# Sequential mutations in a minibinder against an actinomycetal mRNA interferase

Target, an mRNA interferase from Actinomycetota: MNPGTIWYAKPDPTVGREQTGRRPVLVVSSSDFARNIPDLVVAVPLTSRDRGLRHHISVVGDDTNLESETWALCEQVRAISRSRLDRMVGTVDRATLEAVRGVIATFLDL

Starting binder, a minibinder: MKERNLSPKKNYKIFQAIVEILKERLPEKDDRADNIVKLRATFLIVEYLKNEEKFKKRLRKVAKKLFKSEEVVEEVVEEVLKKLEEIVKQ

The two are predicted to dock like this:
Amino acid sequence: MNPGTIWYAKPDPTVGREQTGRRPVLVVSSSDFARNIPDLVVAVPLTSRDRGLRHHISVVGDDTNLESETWALCEQVRAISRSRLDRMVGTVDRATLEAVRGVIATFLDL
Amino acid sequence: MKERNLSPKKNYKIFQAIVEILKERLPEKDDRADNIVKLRATFLIVEYLKNEEKFKKRLRKVAKKLFKSEEVVEEVVEEVLKKLEEIVKQ
């Protein structure tokens, strides 16, 4: 999985209160991580709902292929099975990926 | 310290072992606890593959954030190190 790619992800039936239905997610795990543990990705859910929070990062890029304004819900970052990634949608620009990764690093005290 | 070059299968087993050992001692085993431990384990496995001394230091830090007792922290660290050594040798 390449970092900065947007995918539709299937819900994980083993996780109780996770949002139902397919949802776009942004892959934030590195290429190096993907080579070493290809069955796992770290991803952030995306939403078209602007809640105005500082840690909800606007998703930007010429090739996102998203039809509406979109935000990354950084506090909802998860380590998920690669098998949950259904269909690639597009990519974010580097500034967006770096901003999202920066917020996650803060949350994990990295 | 030398970087480790293990198979993806072994790397995933190492990740799982870290998650299982950390989770077993938590008072709550719900989805939030599972996700937090998994996220921390993804960063720990990267350290393990690159620099084992840095990994040991980071692992202890993570355990201190999860557990109050210094005795439990050291038991968890020792259990992780022993289990990872077993996996690497297989």

The structures and binding effects described here are likely, but they are computed predictions that no experiment has verified.

## Leucine in place of Phe15, glutamine in place of Asn35 and lysine in place of Arg58

The first mutant changed three binder residues of the starting design, which was the current lead at this point. Phe15, on helix 1, packed against the target's Leu40. Asn35, on helix 2, hydrogen-bonded through its side chain to the backbone of the target's Val77 and rested on Arg78. Arg58, on helix 3, only grazed the target's Asp109 and Leu110.

What the three mutations did together, basically, was reduce predicted binding, and by a large margin. The current lead stayed unchanged. The mutant could not be placed on the target with confidence, so its new contacts cannot be read. Glutamine is longer than asparagine and leucine lacks the aromatic ring of phenylalanine, so either change may have disturbed the fit, but the mutant does not separate them.

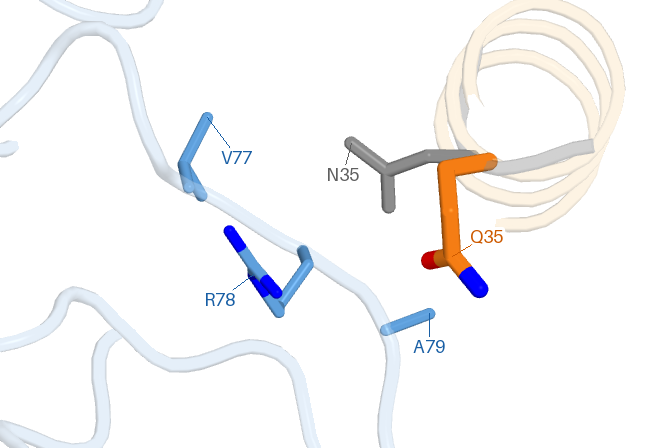
Close-up of glutamine (orange) in place of the binder's Asn35 (gray), with the target's Val77, Arg78 and Ala79 in blue. These views use one predicted model apiece and draw its polar contacts as dashes; the text goes by what most predictions agree on, which may be fewer bonds.

## Tryptophan in place of Phe43

Phe43 sat on helix 2 of the binder, against Leu108 and Leu110 near the C-terminal end of the target. The second mutant put tryptophan there.

If this mutation was introduced, the predicted verdict for binding was no change, and phenylalanine was kept. Tryptophan still packed against Leu108 and Leu110, and it also reached the target's Val42. Both side chains are large and aromatic, which probably explains why one could stand in for the other; the additional contact brought no predicted gain.

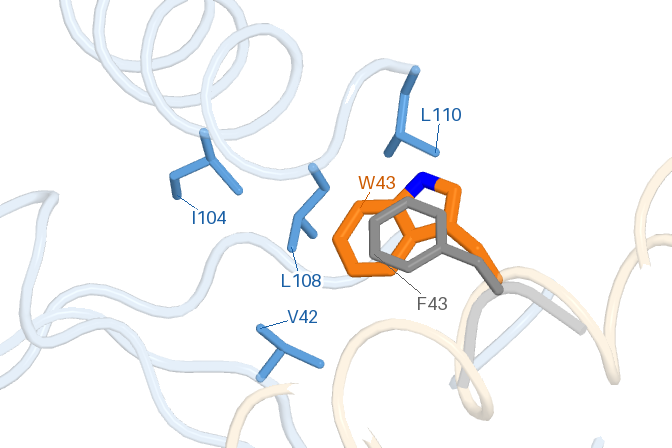
Close-up of tryptophan in place of the binder's Phe43, with the target's Val42, Ile104, Leu108 and Leu110.

## Arginine in place of Lys65

Lys65, on helix 3 of the binder, formed a salt bridge with the target's Asp109, a loop residue. The mutation exchanged it for arginine.

The consequence of arginine at this position was preserved binding, as far as the model could tell, and the current lead kept its lysine. Arginine held the salt bridge with Asp109 and packed against the same residue. Since both side chains carry a positive charge, the attraction to the aspartate was likely retained.

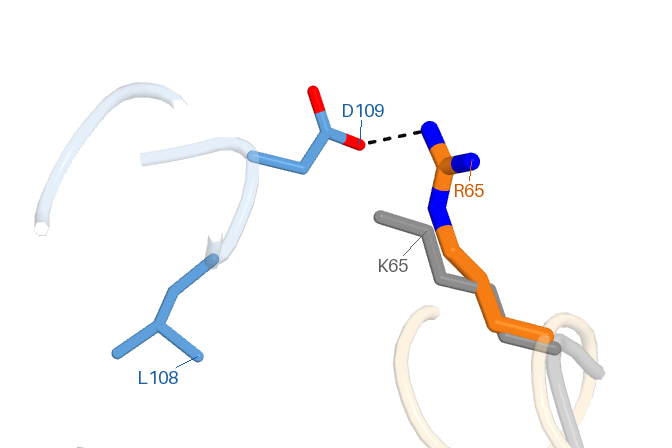
Close-up of arginine in place of the binder's Lys65, with the target's Leu108 and Asp109.

## Leucine in place of Thr42

Thr42 lay on helix 2 of the binder and packed against two target residues, Phe33 and Val42. This mutant carried leucine instead.

With leucine at position 42, the binder was expected to bind less tightly, so threonine remained in the current lead. Leucine kept the contact with Phe33 but exchanged Val42 for the target's Ala79. It is larger than threonine and may have fitted less comfortably into the same space.

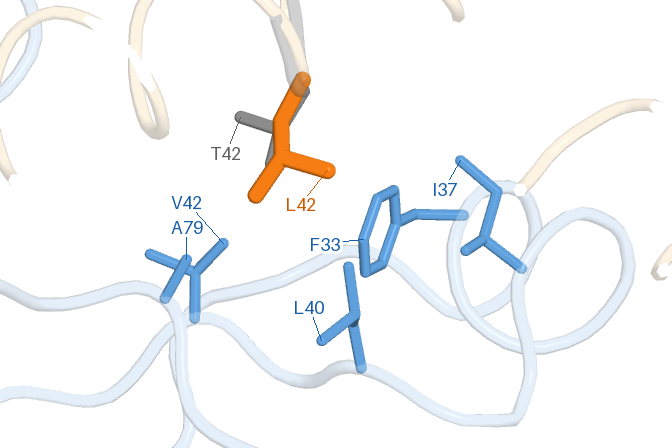
Close-up of leucine in place of the binder's Thr42, with the target's Phe33, Ile37, Leu40, Val42 and Ala79.

## Leucine in place of Lys38

Lys38, also on helix 2, made only slight contact with the target's Ala79. The mutation replaced its long, charged side chain with leucine.

What leucine did here, basically, was reduce predicted binding, and the current lead was not altered. The mutant had no reliable placement on the target, so there were no new contacts to compare. The weak contact made by Lys38 does not explain why its loss should have mattered.

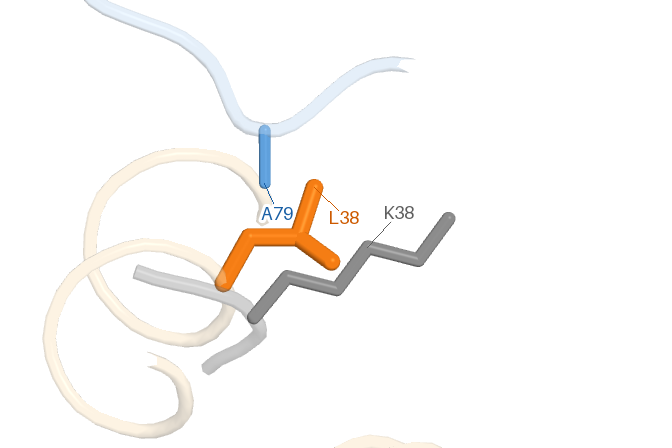
Close-up of leucine in place of the binder's Lys38, with the target's Ala79.

## Glutamate in place of Pro8, tyrosine in place of Asn35 and tryptophan in place of Leu49

Three binder residues changed together in this mutant. Pro8, on helix 1, packed against the target's Pro38. Asn35 made its side-chain hydrogen bond to the backbone of Val77 and lay on Arg78. Leu49, further along helix 2, rested on the target's Asn36.

If the three mutations were introduced together, the predicted verdict for binding was severe impairment, and none was carried forward. Again the model gave no trustworthy position for the mutant. Tyrosine and tryptophan are much bulkier than the residues they replaced, so crowding is a possible reason, but the blame cannot be assigned to any one mutation.

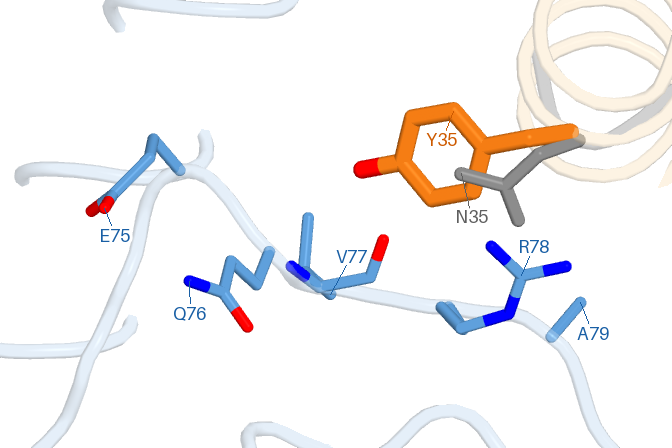
Close-up of tyrosine in place of the binder's Asn35, the mutant laid onto the earlier design's pose, with the target's Glu75, Gln76, Val77, Arg78 and Ala79.

## Alanine in place of Pro8

Here Pro8 was changed alone. Its contact was with Pro38, in a loop of the target, and the replacement was the smaller alanine.

The predicted consequence of alanine at position 8 was preserved binding, and the current lead retained its proline. Alanine still packed against Pro38. A small nonpolar side chain was apparently enough for this contact.

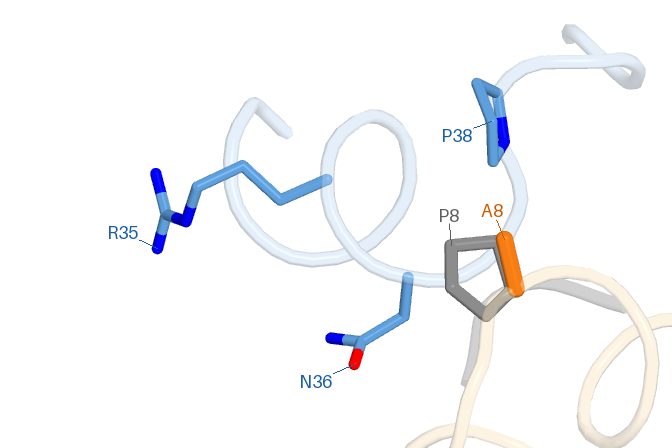
Close-up of alanine in place of the binder's Pro8, with the target's Arg35, Asn36 and Pro38.

## Methionine in place of Asp31, arginine in place of Lys38 and lysine in place of Leu49

All three mutations lay on helix 2 of the binder. Asp31 formed a salt bridge with the target's Arg78, Lys38 brushed Ala79, and Leu49 packed against Asn36.

With these mutations, the binder was expected to bind far less tightly, and the current lead remained as before. No dependable pose was obtained. Methionine has no charge to pair with Arg78, so the loss of that salt bridge may have contributed, although the other two mutations could also have done harm.

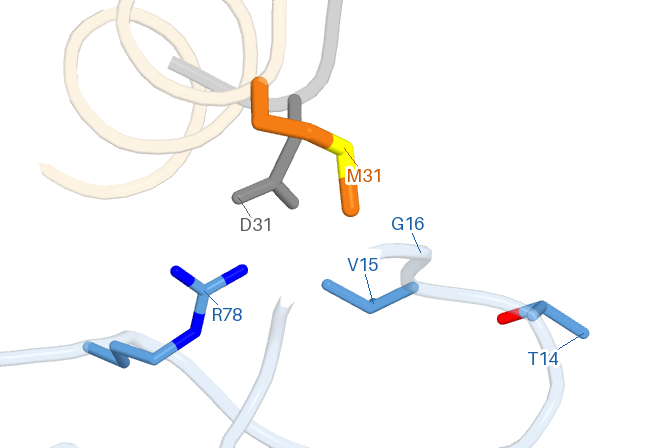
Close-up of methionine in place of the binder's Asp31, the mutant laid onto the earlier design's pose, with the target's Thr14, Val15, Gly16 and Arg78.

## Tyrosine in place of Arg40

Arg40, on helix 2 of the binder, barely met the target's Leu108. The mutation introduced tyrosine.

What tyrosine did, basically, was boost predicted binding, and this mutant became the current lead. Tyr40 packed against Leu108 and its side chain hydrogen-bonded to the backbone of the same residue. Tyrosine combines an aromatic ring with a polar hydroxyl group, which probably suited a site offering both a nonpolar side chain and exposed backbone.

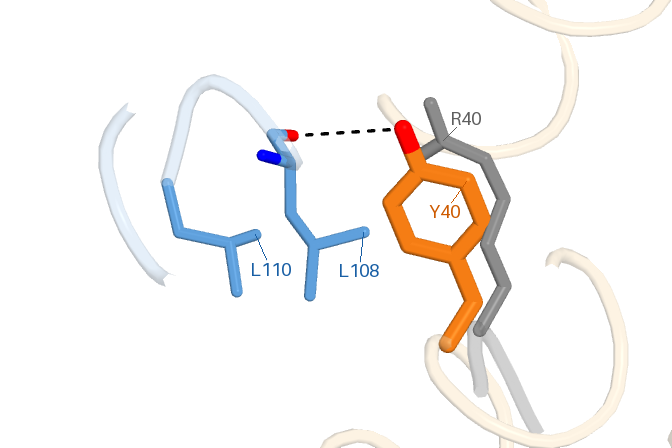
Close-up of tyrosine in place of the binder's Arg40, with the target's Leu108 and Leu110.

## Tryptophan in place of Asp31, aspartate in place of Asn35 and tryptophan in place of Thr42

In the current lead, now with Tyr40, Asp31 kept its salt bridge with the target's Arg78 and also touched Val15. Asn35 hydrogen-bonded to the backbone of both Val77 and Ala79 and lay on Arg78, while Thr42 packed against Phe33 and Val42. This mutant changed all three.

If these mutations were introduced, the predicted verdict for binding was again severe impairment, and the current lead was kept. The mutant's position on the target was too uncertain to interpret. Two tryptophans are a large addition of bulk, and one of them also removed the charge facing Arg78; either could be involved, but the mutations were not tested apart.

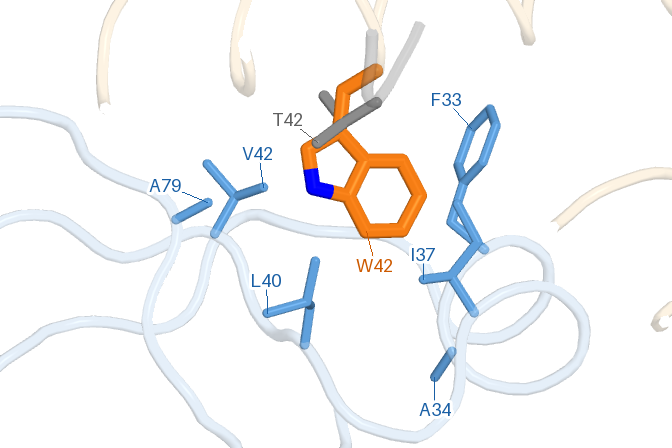
Close-up of tryptophan in place of the binder's Thr42, with the target's Phe33, Ala34, Ile37, Leu40, Val42 and Ala79.

## Isoleucine in place of Tyr12

Tyr12, on helix 1 of the binder, packed against the target's Ile37 and Leu40. Isoleucine took its place in this mutant.

The consequence of this mutation was weakened binding, according to the prediction, and Tyr12 stayed in the current lead. Isoleucine only skimmed Ile37 and Leu40, and the binder's Pro8 lost its contact with Pro38. The shorter side chain probably covered less of the target's nonpolar surface.

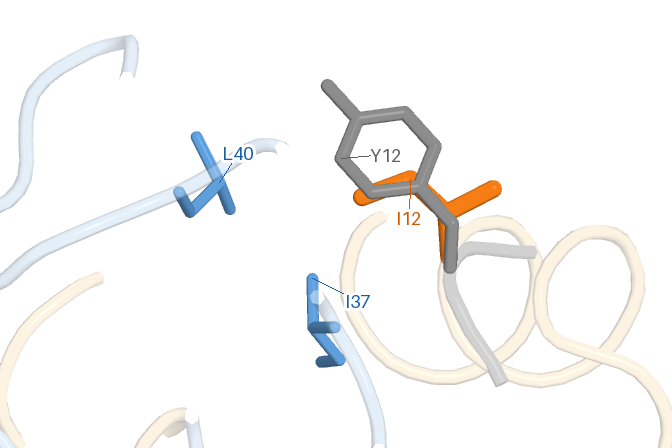
Close-up of isoleucine in place of the binder's Tyr12, with the target's Ile37 and Leu40.

## Leucine in place of Val46

Val46 lay on helix 2 of the binder, against the target's Phe33. The mutation to leucine enlarged the side chain slightly and kept it nonpolar.

With leucine at position 46, the binder was expected to bind more tightly, and the mutation was carried forward. Leu46 still packed against Phe33, though the neighboring Ile45 of the binder gave up its own contact there. The larger nonpolar side chain may have filled the space beside the phenylalanine better.

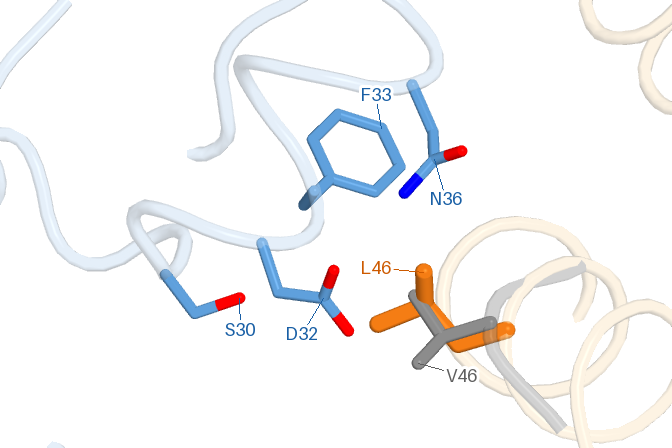
Close-up of leucine in place of the binder's Val46, with the target's Ser30, Asp32, Phe33 and Asn36.

## Arginine in place of Lys50

Lys50, on helix 2 of the binder, formed a salt bridge with the target's Asp32. Arginine replaced it in this mutant.

What arginine did, basically, was leave predicted binding as it was, so the current lead kept Lys50. The salt bridge with Asp32 persisted, while the binder's Arg58 lost a contact with Leu110. The positive charge, common to both side chains, was likely the feature that mattered at position 50.

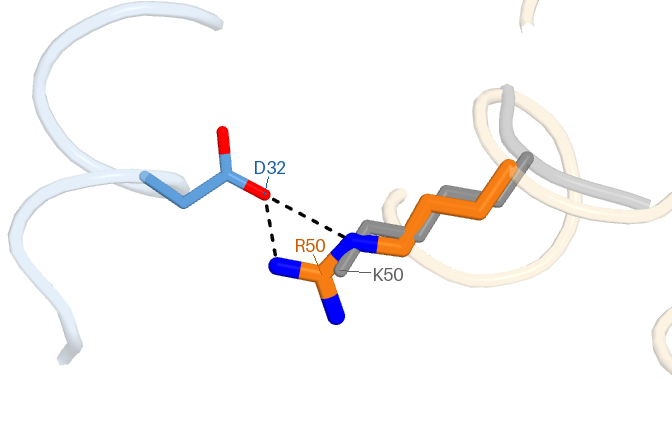
Close-up of arginine in place of the binder's Lys50, with the target's Asp32.

## Histidine in place of Pro8, methionine in place of Leu46 and isoleucine in place of Leu49

This mutant altered three binder residues that packed against the target: Pro8 on Pro38, Leu46 on Phe33, and Leu49 on Asn36.

If the three were introduced together, the predicted verdict for binding was no change, and none was adopted. His8 packed against Asn36 and Pro38 and hydrogen-bonded to the backbone of Arg35. Met46 touched Asp32 as well as Phe33, and Ile49 stayed on Asn36. The added contacts brought no predicted benefit, and opposing effects among the three mutations cannot be excluded.

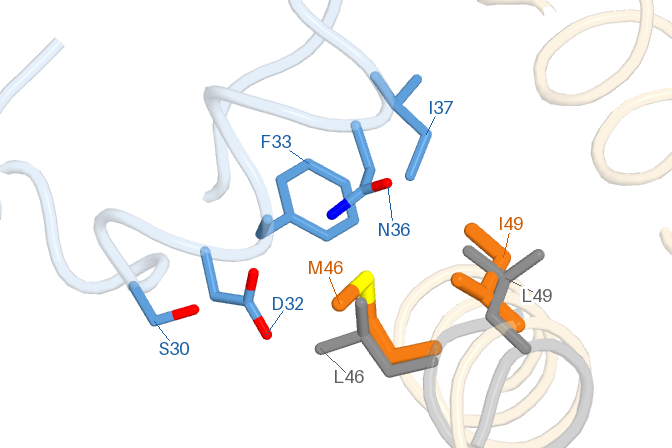
Close-up of methionine in place of the binder's Leu46 and isoleucine in place of Leu49, with the target's Ser30, Asp32, Phe33, Asn36 and Ile37.

## Isoleucine in place of Phe43

Position 43 of the binder was changed again, this time to a smaller, nonaromatic residue. Phe43 still packed against the target's Leu108 and Leu110.

The predicted consequence of isoleucine here was strengthened binding, and the mutant became the current lead. Ile43 kept only the contact with Leu110, and the binder's Tyr40 and Arg58 both lost theirs with that residue. The contacts therefore do not explain the improvement.

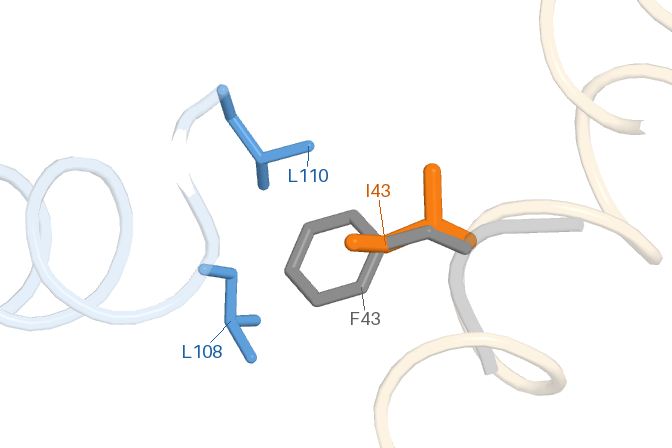
Close-up of isoleucine in place of the binder's Phe43, with the target's Leu108 and Leu110.

## Methionine in place of Tyr12, methionine in place of Lys38 and glutamate in place of Val72

In the current lead, Tyr12 packed against the target's Leu40 and Lys38 barely reached Ala79. Val72, on helix 4 of the binder, had no steady contact with the target. All three were replaced at once.

With these mutations, the binder was expected to bind more tightly, and all three were carried forward. Met12 remained on Leu40, Met38 packed against Ala79, and Glu72 still had no steady contact; the binder's Ile45 regained Phe33. The nonpolar side chain of Met38 may have suited Ala79 better than a charged one, but the gain belongs to the three mutations jointly.

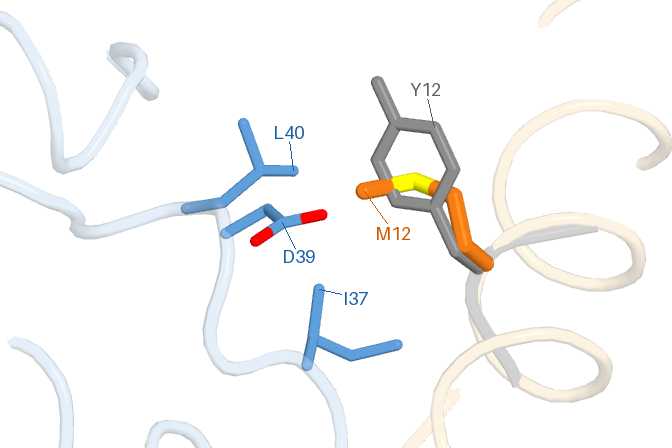
Close-up of methionine in place of the binder's Tyr12, with the target's Ile37, Asp39 and Leu40.

## The final design

The last mutant was the best design overall. It carried Met12, Met38, Tyr40, Ile43, Leu46 and Glu72, and its predicted binding was far better than that of the starting design.

Final binder: MKERNLSPKKNMKIFQAIVEILKERLPEKDDRADNIVMLYATILILEYLKNEEKFKKRLRKVAKKLFKSEEEVEEVVEEVLKKLEEIVKQ

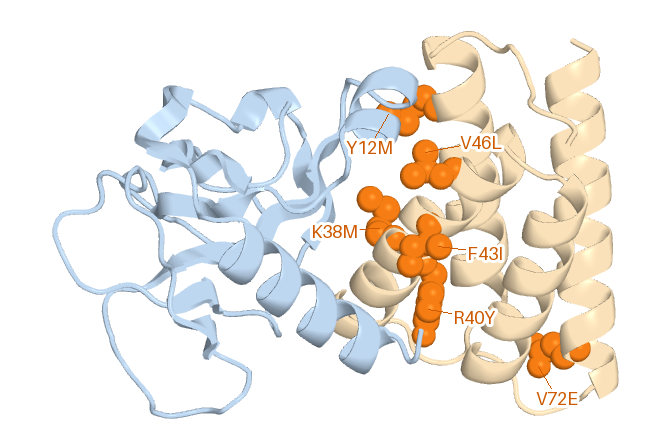
The whole final complex, with the target in pale blue, the binder in pale orange and the side chains that differ from the starting design as orange spheres.

## What this target wants from a binder

The predictions favor a binder whose second helix carries most of the interface, supported by helix 1 and a charged contact from helix 3. Along helix 2, position 40 favored tyrosine, against the target's Leu108, and position 46 favored leucine, against Phe33. Position 43 tolerated aromatic residues but did best with isoleucine. Threonine was preferred at position 42, where leucine alone was unfavorable.

Charge mattered in a consistent way. Positions 50 and 65 called for a positive side chain, lysine or arginine, facing Asp32 and Asp109. Asp31, opposite Arg78, and Asn35, which bonds to the backbone of Val77, are best kept: every mutant that changed either was predicted to be far worse, although always alongside other mutations.

On helix 1, position 8 needed little more than a small nonpolar residue against Pro38. Position 12 called for a side chain that covers Leu40; isoleucine was unfavorable, whereas methionine was accepted within a favorable group. Phe15, also on Leu40, was changed only within a harmful group, and Asn11, which bonds to the backbone of Asn36, was never tested.

Two positions call for caution. Leucine at position 38 was unfavorable but methionine belonged to a favorable group, so a nonpolar residue there is no guarantee. At position 49, isoleucine was tolerated within a neutral group, while lysine and tryptophan appeared only in strongly harmful ones. The predictions thus favor avoiding added bulk at positions 35 and 42 and loss of charge at position 31, with the doubt that grouped mutations leave.